# Helices against a mixed surface: a minibinder for YbeY

An aspartate set in a strand, close to exposed phenylalanine rings, distinguished this site on the endoribonuclease YbeY from an unclassified Spiroplasma. An 81-residue minibinder laid its first helix across that mixture of charge and hydrophobic surface, while its second helix met a neighbouring helix of the target.

Target sequence: MINFFNKHQNEELIGEYGNLFNKLFIHTKNILNIDYDLELSVTFISNEESVTINKKYRNKNNVGDVISFPIEMDDFIYEQTGYREIGDLFIAYDEAINKAKLYNHDLDVEMSWLFVHGFLHLLGYDHELGDEEEQEMFQLTDLILSKINIKYNIINVIGEK

Starting binder: SPDLVSEAAPNRLGRQMNVFLERLREARARGSSPEERRRAAEASQRFFALIGEEIAKIDDPEVRRQAFEAHDRAIEEAKRI

Here is the predicted structure of the unmutated complex.
Amino acid sequence: MINFFNKHQNEELIGEYGNLFNKLFIHTKNILNIDYDLELSVTFISNEESVTINKKYRNKNNVGDVISFPIEMDDFIYEQTGYREIGDLFIAYDEAINKAKLYNHDLDVEMSWLFVHGFLHLLGYDHELGDEEEQEMFQLTDLILSKINIKYNIINVIGEK
Amino acid sequence: SPDLVSEAAPNRLGRQMNVFLERLREARARGSSPEERRRAAEASQRFFALIGEEIAKIDDPEVRRQAFEAHDRAIEEAKRI
Repeated sequence: MINFFNKHQNEELIGEYGNLFNKLFIHTKNILNIDYDLELSVTFISNEESVTINKKYRNKNNVGDVISFPIEMDDFIYEQTGYREIGDLFIAYDEAINKAKLYNHDLDVEMSWLFVHGFLHLLGYDHELGDEEEQEMFQLTDLILSKINIKYNIINVIGEK
Repeated sequence: SPDLVSEAAPNRLGRQMNVFLERLREARARGSSPEERRRAAEASQRFFALIGEEIAKIDDPEVRRQAFEAHDRAIEEAKRI
């Protein structure tokens, strides 16, 4: 289950992306063979708020397109409730627009990538893959999206490194 | 660390308590032996103690106070079940 919040001035964002993200949530769980109930939050933010969060908690001065805050839930609470809370995602909507233009794909493709990528971070997949990379997480994100027929322009991102 | 940036934390704790109470009601509706009722009371004490610890971590004093009020109401509801 996804809990949606909107701190961005575009009041339509939850209505626009809620169904898309719920579908991605179900598909990603199925692709990864996750058989337990999960809960997370998604908050849409401005670039200014993204910089503020990054500065305060990450000691960074740049815009984070998606920022992930994992939660470790007590196993007894999971046993009593039957679901795990895995954490919070913050998505910088205007940065998603900028990157969709830069990479020459639809905004829905960018937003889908940001959600799946952030979701993988909440699940701890960067820790399981070692510390080797954003690149390995990118490849896993792209693989998941490709299985549901969403094509991210990976060549523009990987080829520039 | 992220409790300050996430508006979801009070909602998460509230939802956890509501789901626990719902499960307790369902178990009681199925019929409970005295043994099952003792185990449910033990689980309730431990569950609400852990939730109370998470509420105590909330930075905003007014949000924390409101969360403890909801916690108290949920404990009283659990006793009635």

All structures were predicted, and each effect came from comparing computed interfaces, not from measurement. Every trial mutated the parent sequence, meaning the best design up to that point.

## The first helix and the amino terminus

The first trial, p.Arg30Gln, changed a first-helix arginine that had no lasting contact with the target. Introducing it brought no appreciable shift in predicted binding. The glutamine also stayed clear, and although binder Glu7 lost its salt bridge to target Lys7, no cost was evident. The parent sequence stood.

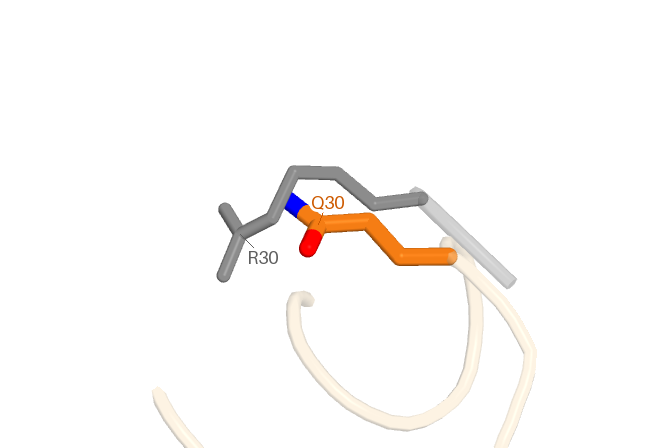
The p.Arg30Gln site, with the old side chain gray and the new one orange; target residues, blue in close-ups, were too distant to draw here. Only one of the repeated predictions is pictured each time, with dashes for its possible hydrogen bonds; some don't hold up in repeat predictions, and the text doesn't count them.

Binder Val5, replaced in p.Val5Tyr, rested against the target's aromatic Tyr57, Phe69 and Phe90. According to the model, the mutation likely had little effect on binding, and it was not kept. Tyrosine gave up Phe69 but reached target Ile53 and hydrogen-bonded to Glu49, which suggested an even trade.

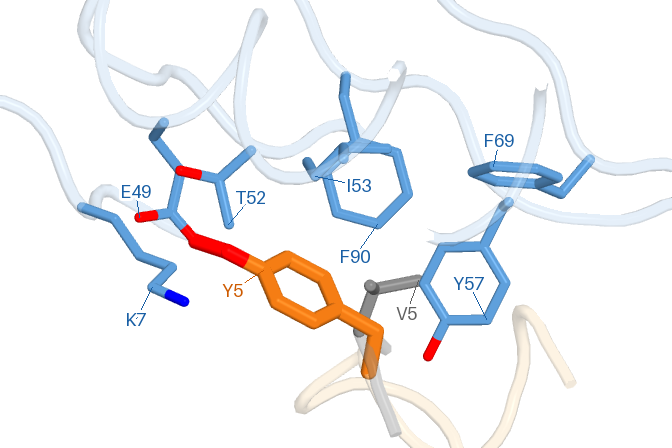
The p.Val5Tyr site with target Glu49, Ile53, Tyr57, Phe69 and Phe90.

In p.Arg23Lys, the original arginine lay along target Gln80 and Thr81 and hydrogen-bonded to the Thr81 backbone. Incorporating lysine was predicted to leave affinity about the same, so arginine stayed. Lysine preserved the packing without the hydrogen bond, implying that a long, positively charged side chain sufficed.

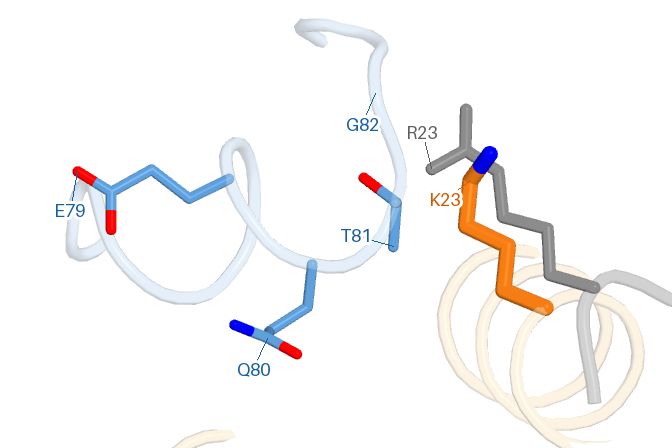
The p.Arg23Lys site with target Gln80 and Thr81.

The mutation p.Pro2Leu removed a proline in the binder's opening loop that touched target Phe69. Its computed effect on binding was neutral, and it was set aside. Leucine settled against target Tyr57 instead, one aromatic partner apparently serving as well as another.

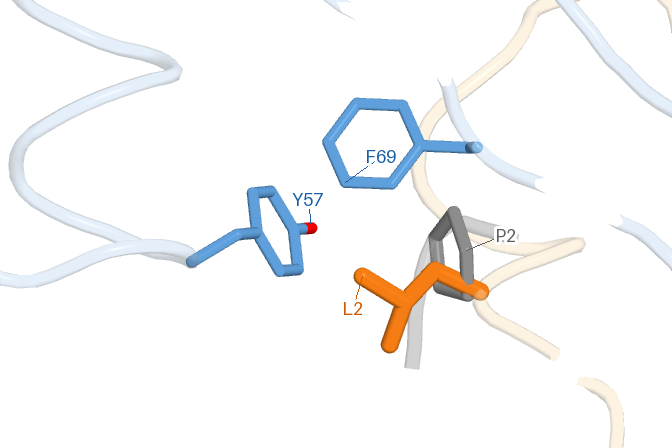
The p.Pro2Leu site with target Tyr57 and Phe69.

Before p.Arg15Leu, the binder's arginine touched target Met1 and formed a salt bridge with Glu39. The variant's modelled hold was neither firmer nor looser, and the parent sequence remained. The binder, however, adopted a different pose, placing Leu15 on target Tyr57, Phe69 and Phe90. The tie therefore said little about whether the original pose could spare the salt bridge.

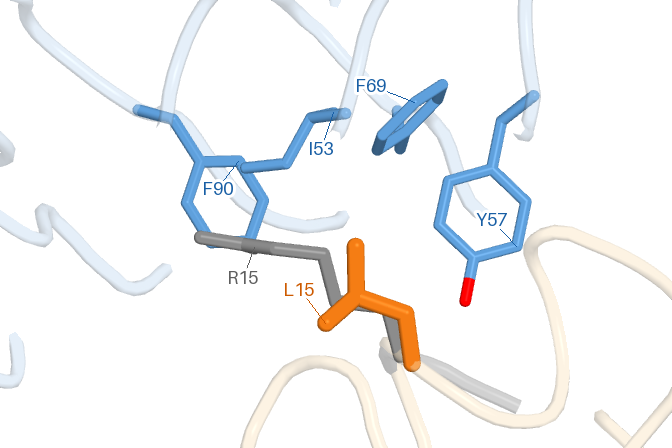
The p.Arg15Leu site, with the old binder overlaid on the new pose beside target Ile53, Tyr57, Phe69 and Phe90.

## Opposite the target helix from Phe76 to Thr81

With p.Arg23Pro, the trials returned to the arginine lying on target Gln80 and Thr81. Placed in the binder, proline compromised predicted affinity and was discarded. It made no persistent contact with the target. Its short reach was a likely cause, perhaps compounded by a ring that cannot donate a helical backbone hydrogen bond.

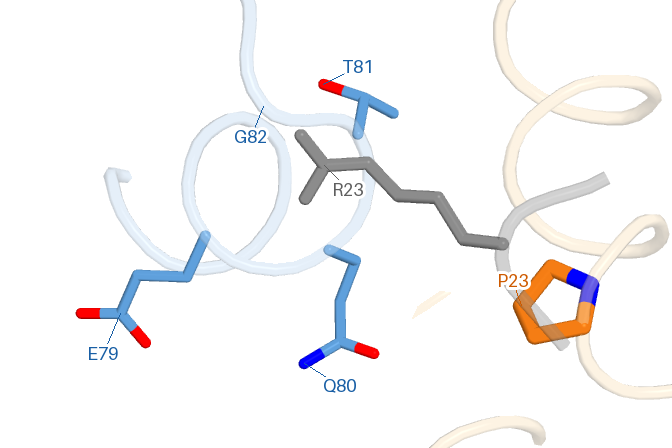
The p.Arg23Pro site with target Gln80 and Thr81.

On the binder's second helix, p.Leu50Glu replaced a leucine nestled against target Asp74, Phe76 and Ile77. What followed was a large decline in predicted binding, and leucine was retained. The model could not place the variant reliably, so its contacts were unknown. A carboxylate would plausibly be costly to bury against the two hydrophobic residues and would be repelled by Asp74.

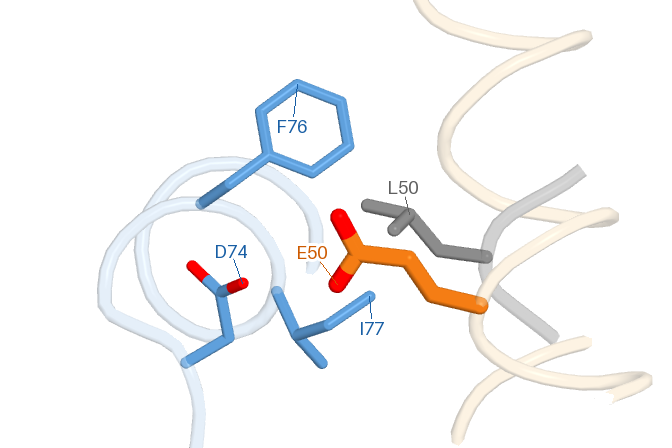
The p.Leu50Glu site with target Asp74, Phe76 and Ile77.

The mutation p.Arg23Ser put a small polar residue where arginine had reached target Gln80 and Thr81. By the model's account it likely diminished binding, and it was dropped. Serine lost those contacts, although binder Phe47 now touched Thr81. Since serine and proline both fell short where lysine did not, lost reach or charge seemed a better explanation than proline's backbone alone.

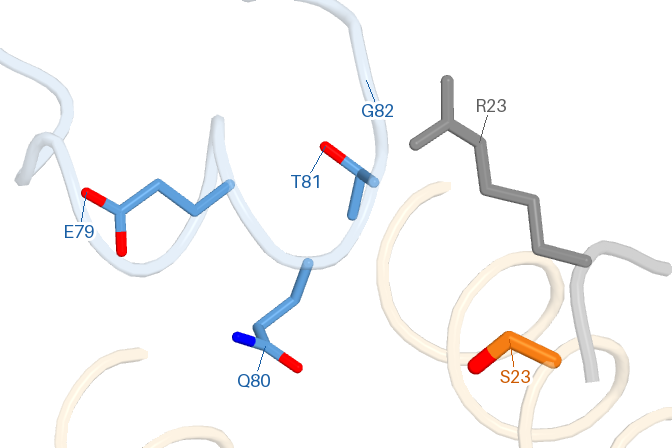
The p.Arg23Ser site with target Gln80 and Thr81.

## The rim and the surrounding scaffold

Binder Glu7 formed a salt bridge with target Lys7 before p.Glu7His removed its negative charge. Against the parent sequence, the predicted effect was neutral, and glutamate stayed. Histidine lay against the same lysine and hydrogen-bonded to it, apparently an adequate substitute for the ion pair.

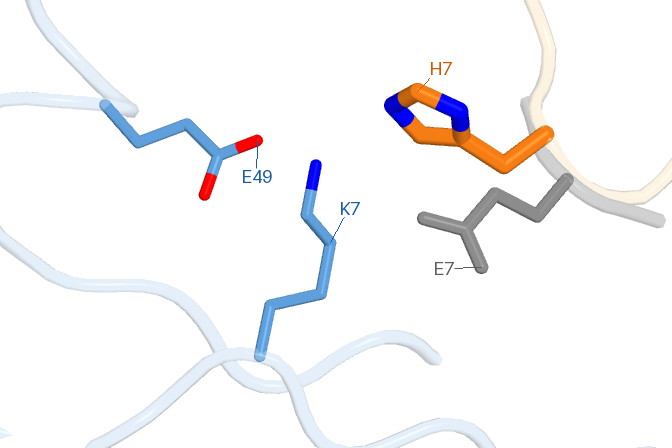
The p.Glu7His site with target Lys7 and Glu49.

In a binder loop, p.Asp59Pro replaced an aspartate with no regular partner on the target. The variant's computed hold was firmer, and it became the parent sequence. Proline had no regular partner either, so contacts did not explain the gain. Its ring may have restricted the loop to a favorable shape.

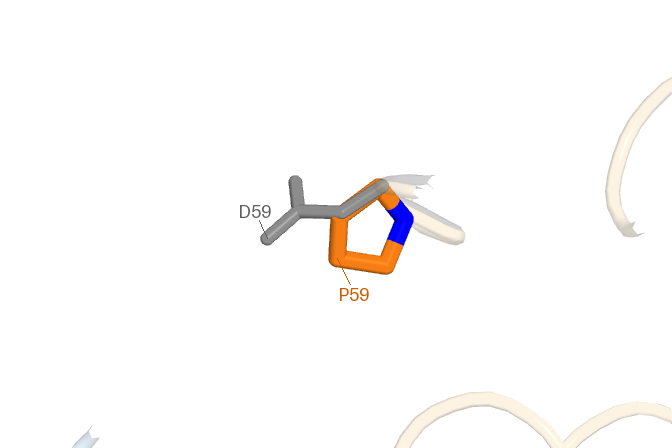
The p.Asp59Pro site, with the old binder overlaid on the new pose and no target residue near enough to draw.

Next, p.Ala49Gly removed a second-helix methyl group that did not engage the target. Predicted affinity was conserved, and the mutation was not adopted. Glycine likewise made no sustained contact, and its usual tendency to loosen helices had no apparent consequence.

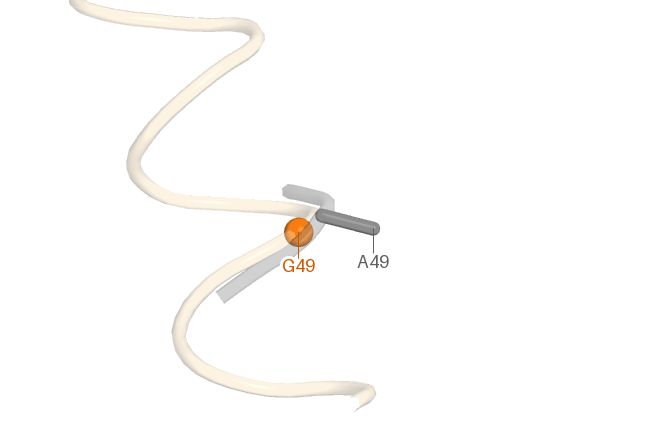
The p.Ala49Gly site, with no target residue near enough to draw.

The mutation p.Pro10Lys exchanged a proline within the first helix, also without a stable target contact. Introducing it produced a large improvement in predicted binding, and it joined Pro59 in the parent sequence. Lysine itself found no partner, but binder Leu4 moved from target Phe90 to Glu49, and binder Pro59 now met target Tyr57. Restoring a backbone amide hydrogen may have regularized the helix and improved its seating.

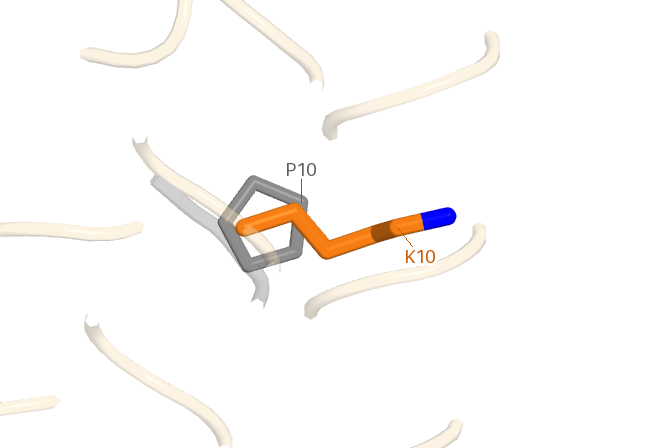
The p.Pro10Lys site, with no target residue near enough to draw.

## Beside target Phe76 and Gln80

Binder Ala43, enlarged in p.Ala43Val, only grazed target Phe76 and Gln80. The model indicated that binding was likely unaffected, and alanine stayed. Valine made fuller contact with both, while the bridge from binder Glu7 to target Lys7 lapsed. Extra packing here appeared to offer little net benefit.

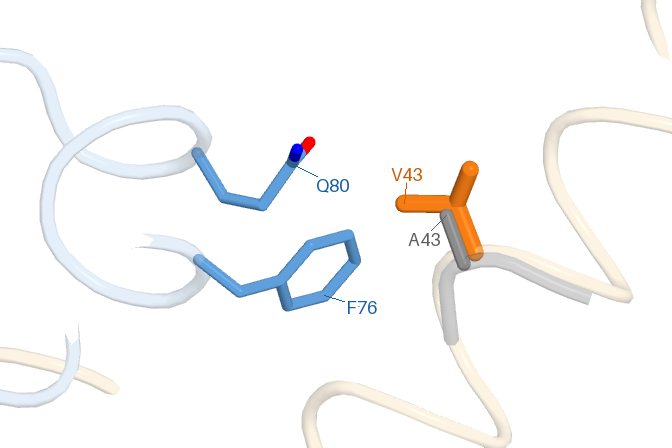
The p.Ala43Val site with target Phe76 and Gln80.

The same lightly engaged alanine gave way to a long, charged residue in p.Ala43Arg. Incorporating it did not appreciably alter expected affinity, and it too was left behind. Arginine rested on target Phe76 and Gln80, and the same distant bridge disappeared. The position was probably open enough to accept very different side chains.

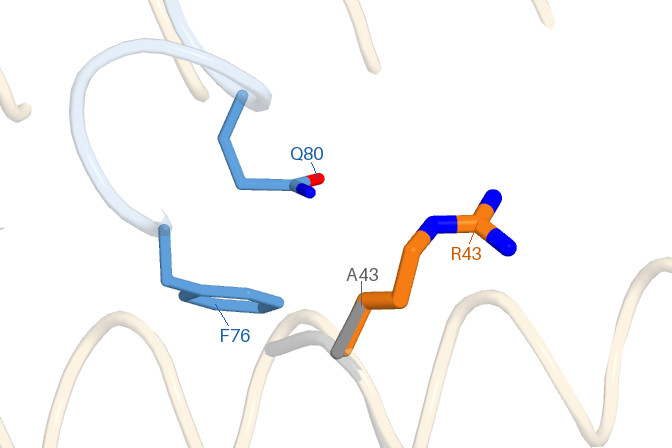
The p.Ala43Arg site with target Phe76 and Gln80.

## Over the target strands

In p.Ala8Arg, the binder's alanine had sat against target Asp88, the aspartate among the rings. The modelled effect on binding was neutral, leaving the parent sequence in place. Arginine spread over target Phe5, Asp88 and Phe90 and hydrogen-bonded to Thr43. Losses elsewhere may have offset these gains, as binder Val5 left target Ile53 and binder Glu7 lost its salt bridge.

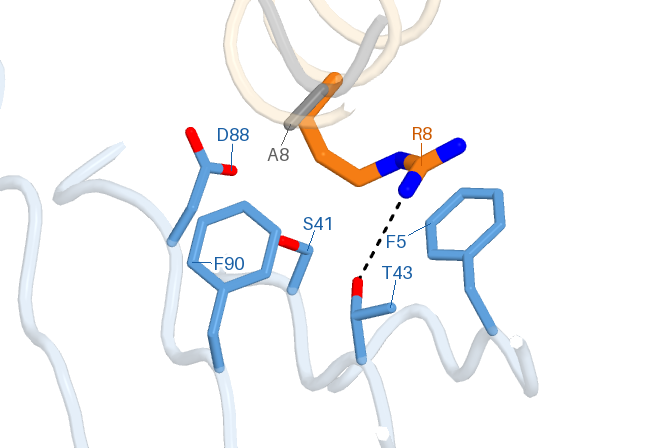
The p.Ala8Arg site with target Phe5, Thr43, Asp88 and Phe90.

The mutation p.Ala8Lys placed another cation where alanine touched target Asp88. This variant's predicted hold was looser, and it was rejected. Lysine reproduced arginine's gains and losses, but binder Asn11 also parted from target Phe5. That loss, or an ammonium group suiting the rings less well than a flat guanidinium, might have made the difference.

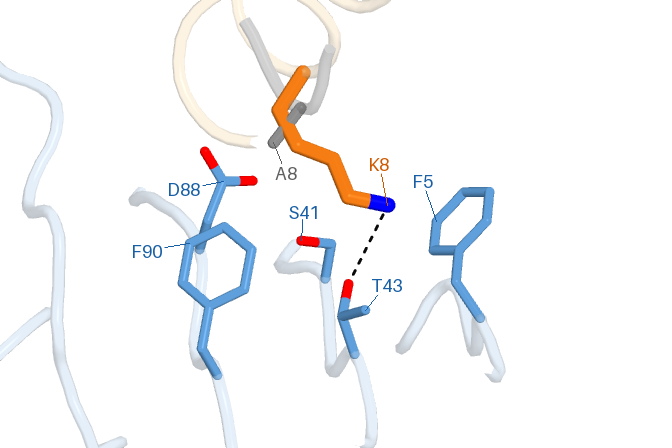
The p.Ala8Lys site with target Phe5, Thr43, Asp88 and Phe90.

Binder Leu4 leaned on target Lys7 and Glu49 before p.Leu4Pro. The substitution conserved computed affinity and was not carried forward. Proline kept both partners and added target Ile53 and Phe90, while binder Glu7 lost its salt bridge. It was probably tolerated because a helix's first turn does not need the amide hydrogen that proline lacks.

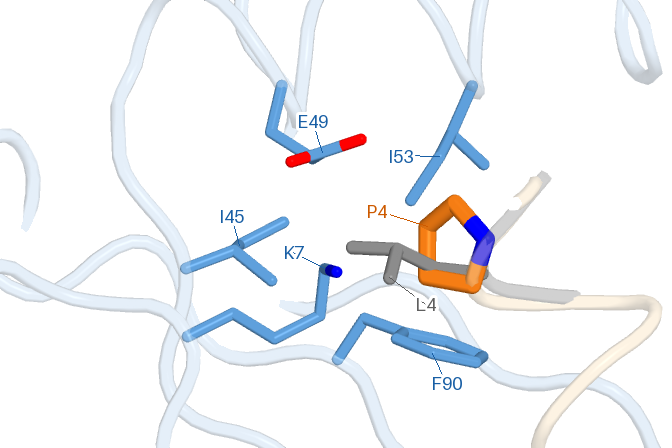
The p.Leu4Pro site with target Lys7, Glu49, Ile53 and Phe90.

## The interface as a whole

The best design was p.Pro10Lys/p.Asp59Pro, predicted to bind far better than the starting binder.

Final sequence: SPDLVSEAAKNRLGRQMNVFLERLREARARGSSPEERRRAAEASQRFFALIGEEIAKIPDPEVRRQAFEAHDRAIEEAKRI

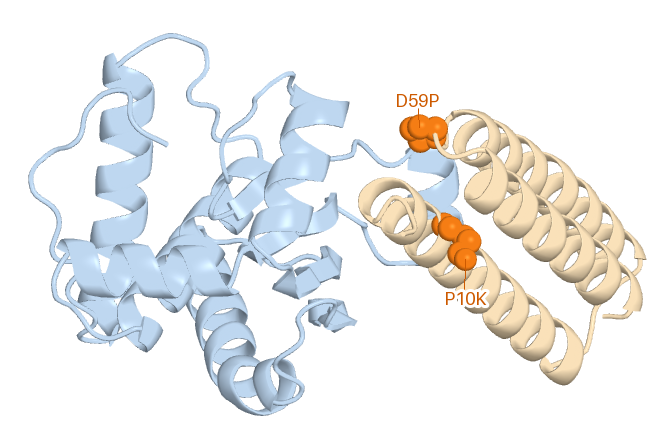
The final complex, with the target pale blue, the binder pale orange and the side chains of p.Pro10Lys/p.Asp59Pro as orange spheres.

The predictions favored a binder that covered two hydrophobic patches and paired with the acids between them. In the confidently modelled final interface, binder Val5 met target Ile53, Tyr57, Phe69 and Phe90, while binder Phe47, Leu50 and Ile51 gathered around target Ile77, with Leu50 also on Phe76. Binder Arg12 paired with target Asp88, binder Arg15 with target Glu39 and Glu85, and binder Asp3 with target Lys56. Several of these positions were never varied, so their roles rested on structure alone.

Among the binder positions tested, the predictions favored a hydrophobic residue at 50, a long cationic one at 23, and alanine or arginine at 8. They disfavored glutamate at 50, serine or proline at 23, and lysine at 8, and they did not reward extra bulk at 5 or 43. Both gains arose at positions that had no direct contact when mutated, suggesting that backbone shape mattered: proline was favored in the loop at 59, tolerated at the start of the first helix, and better replaced within it.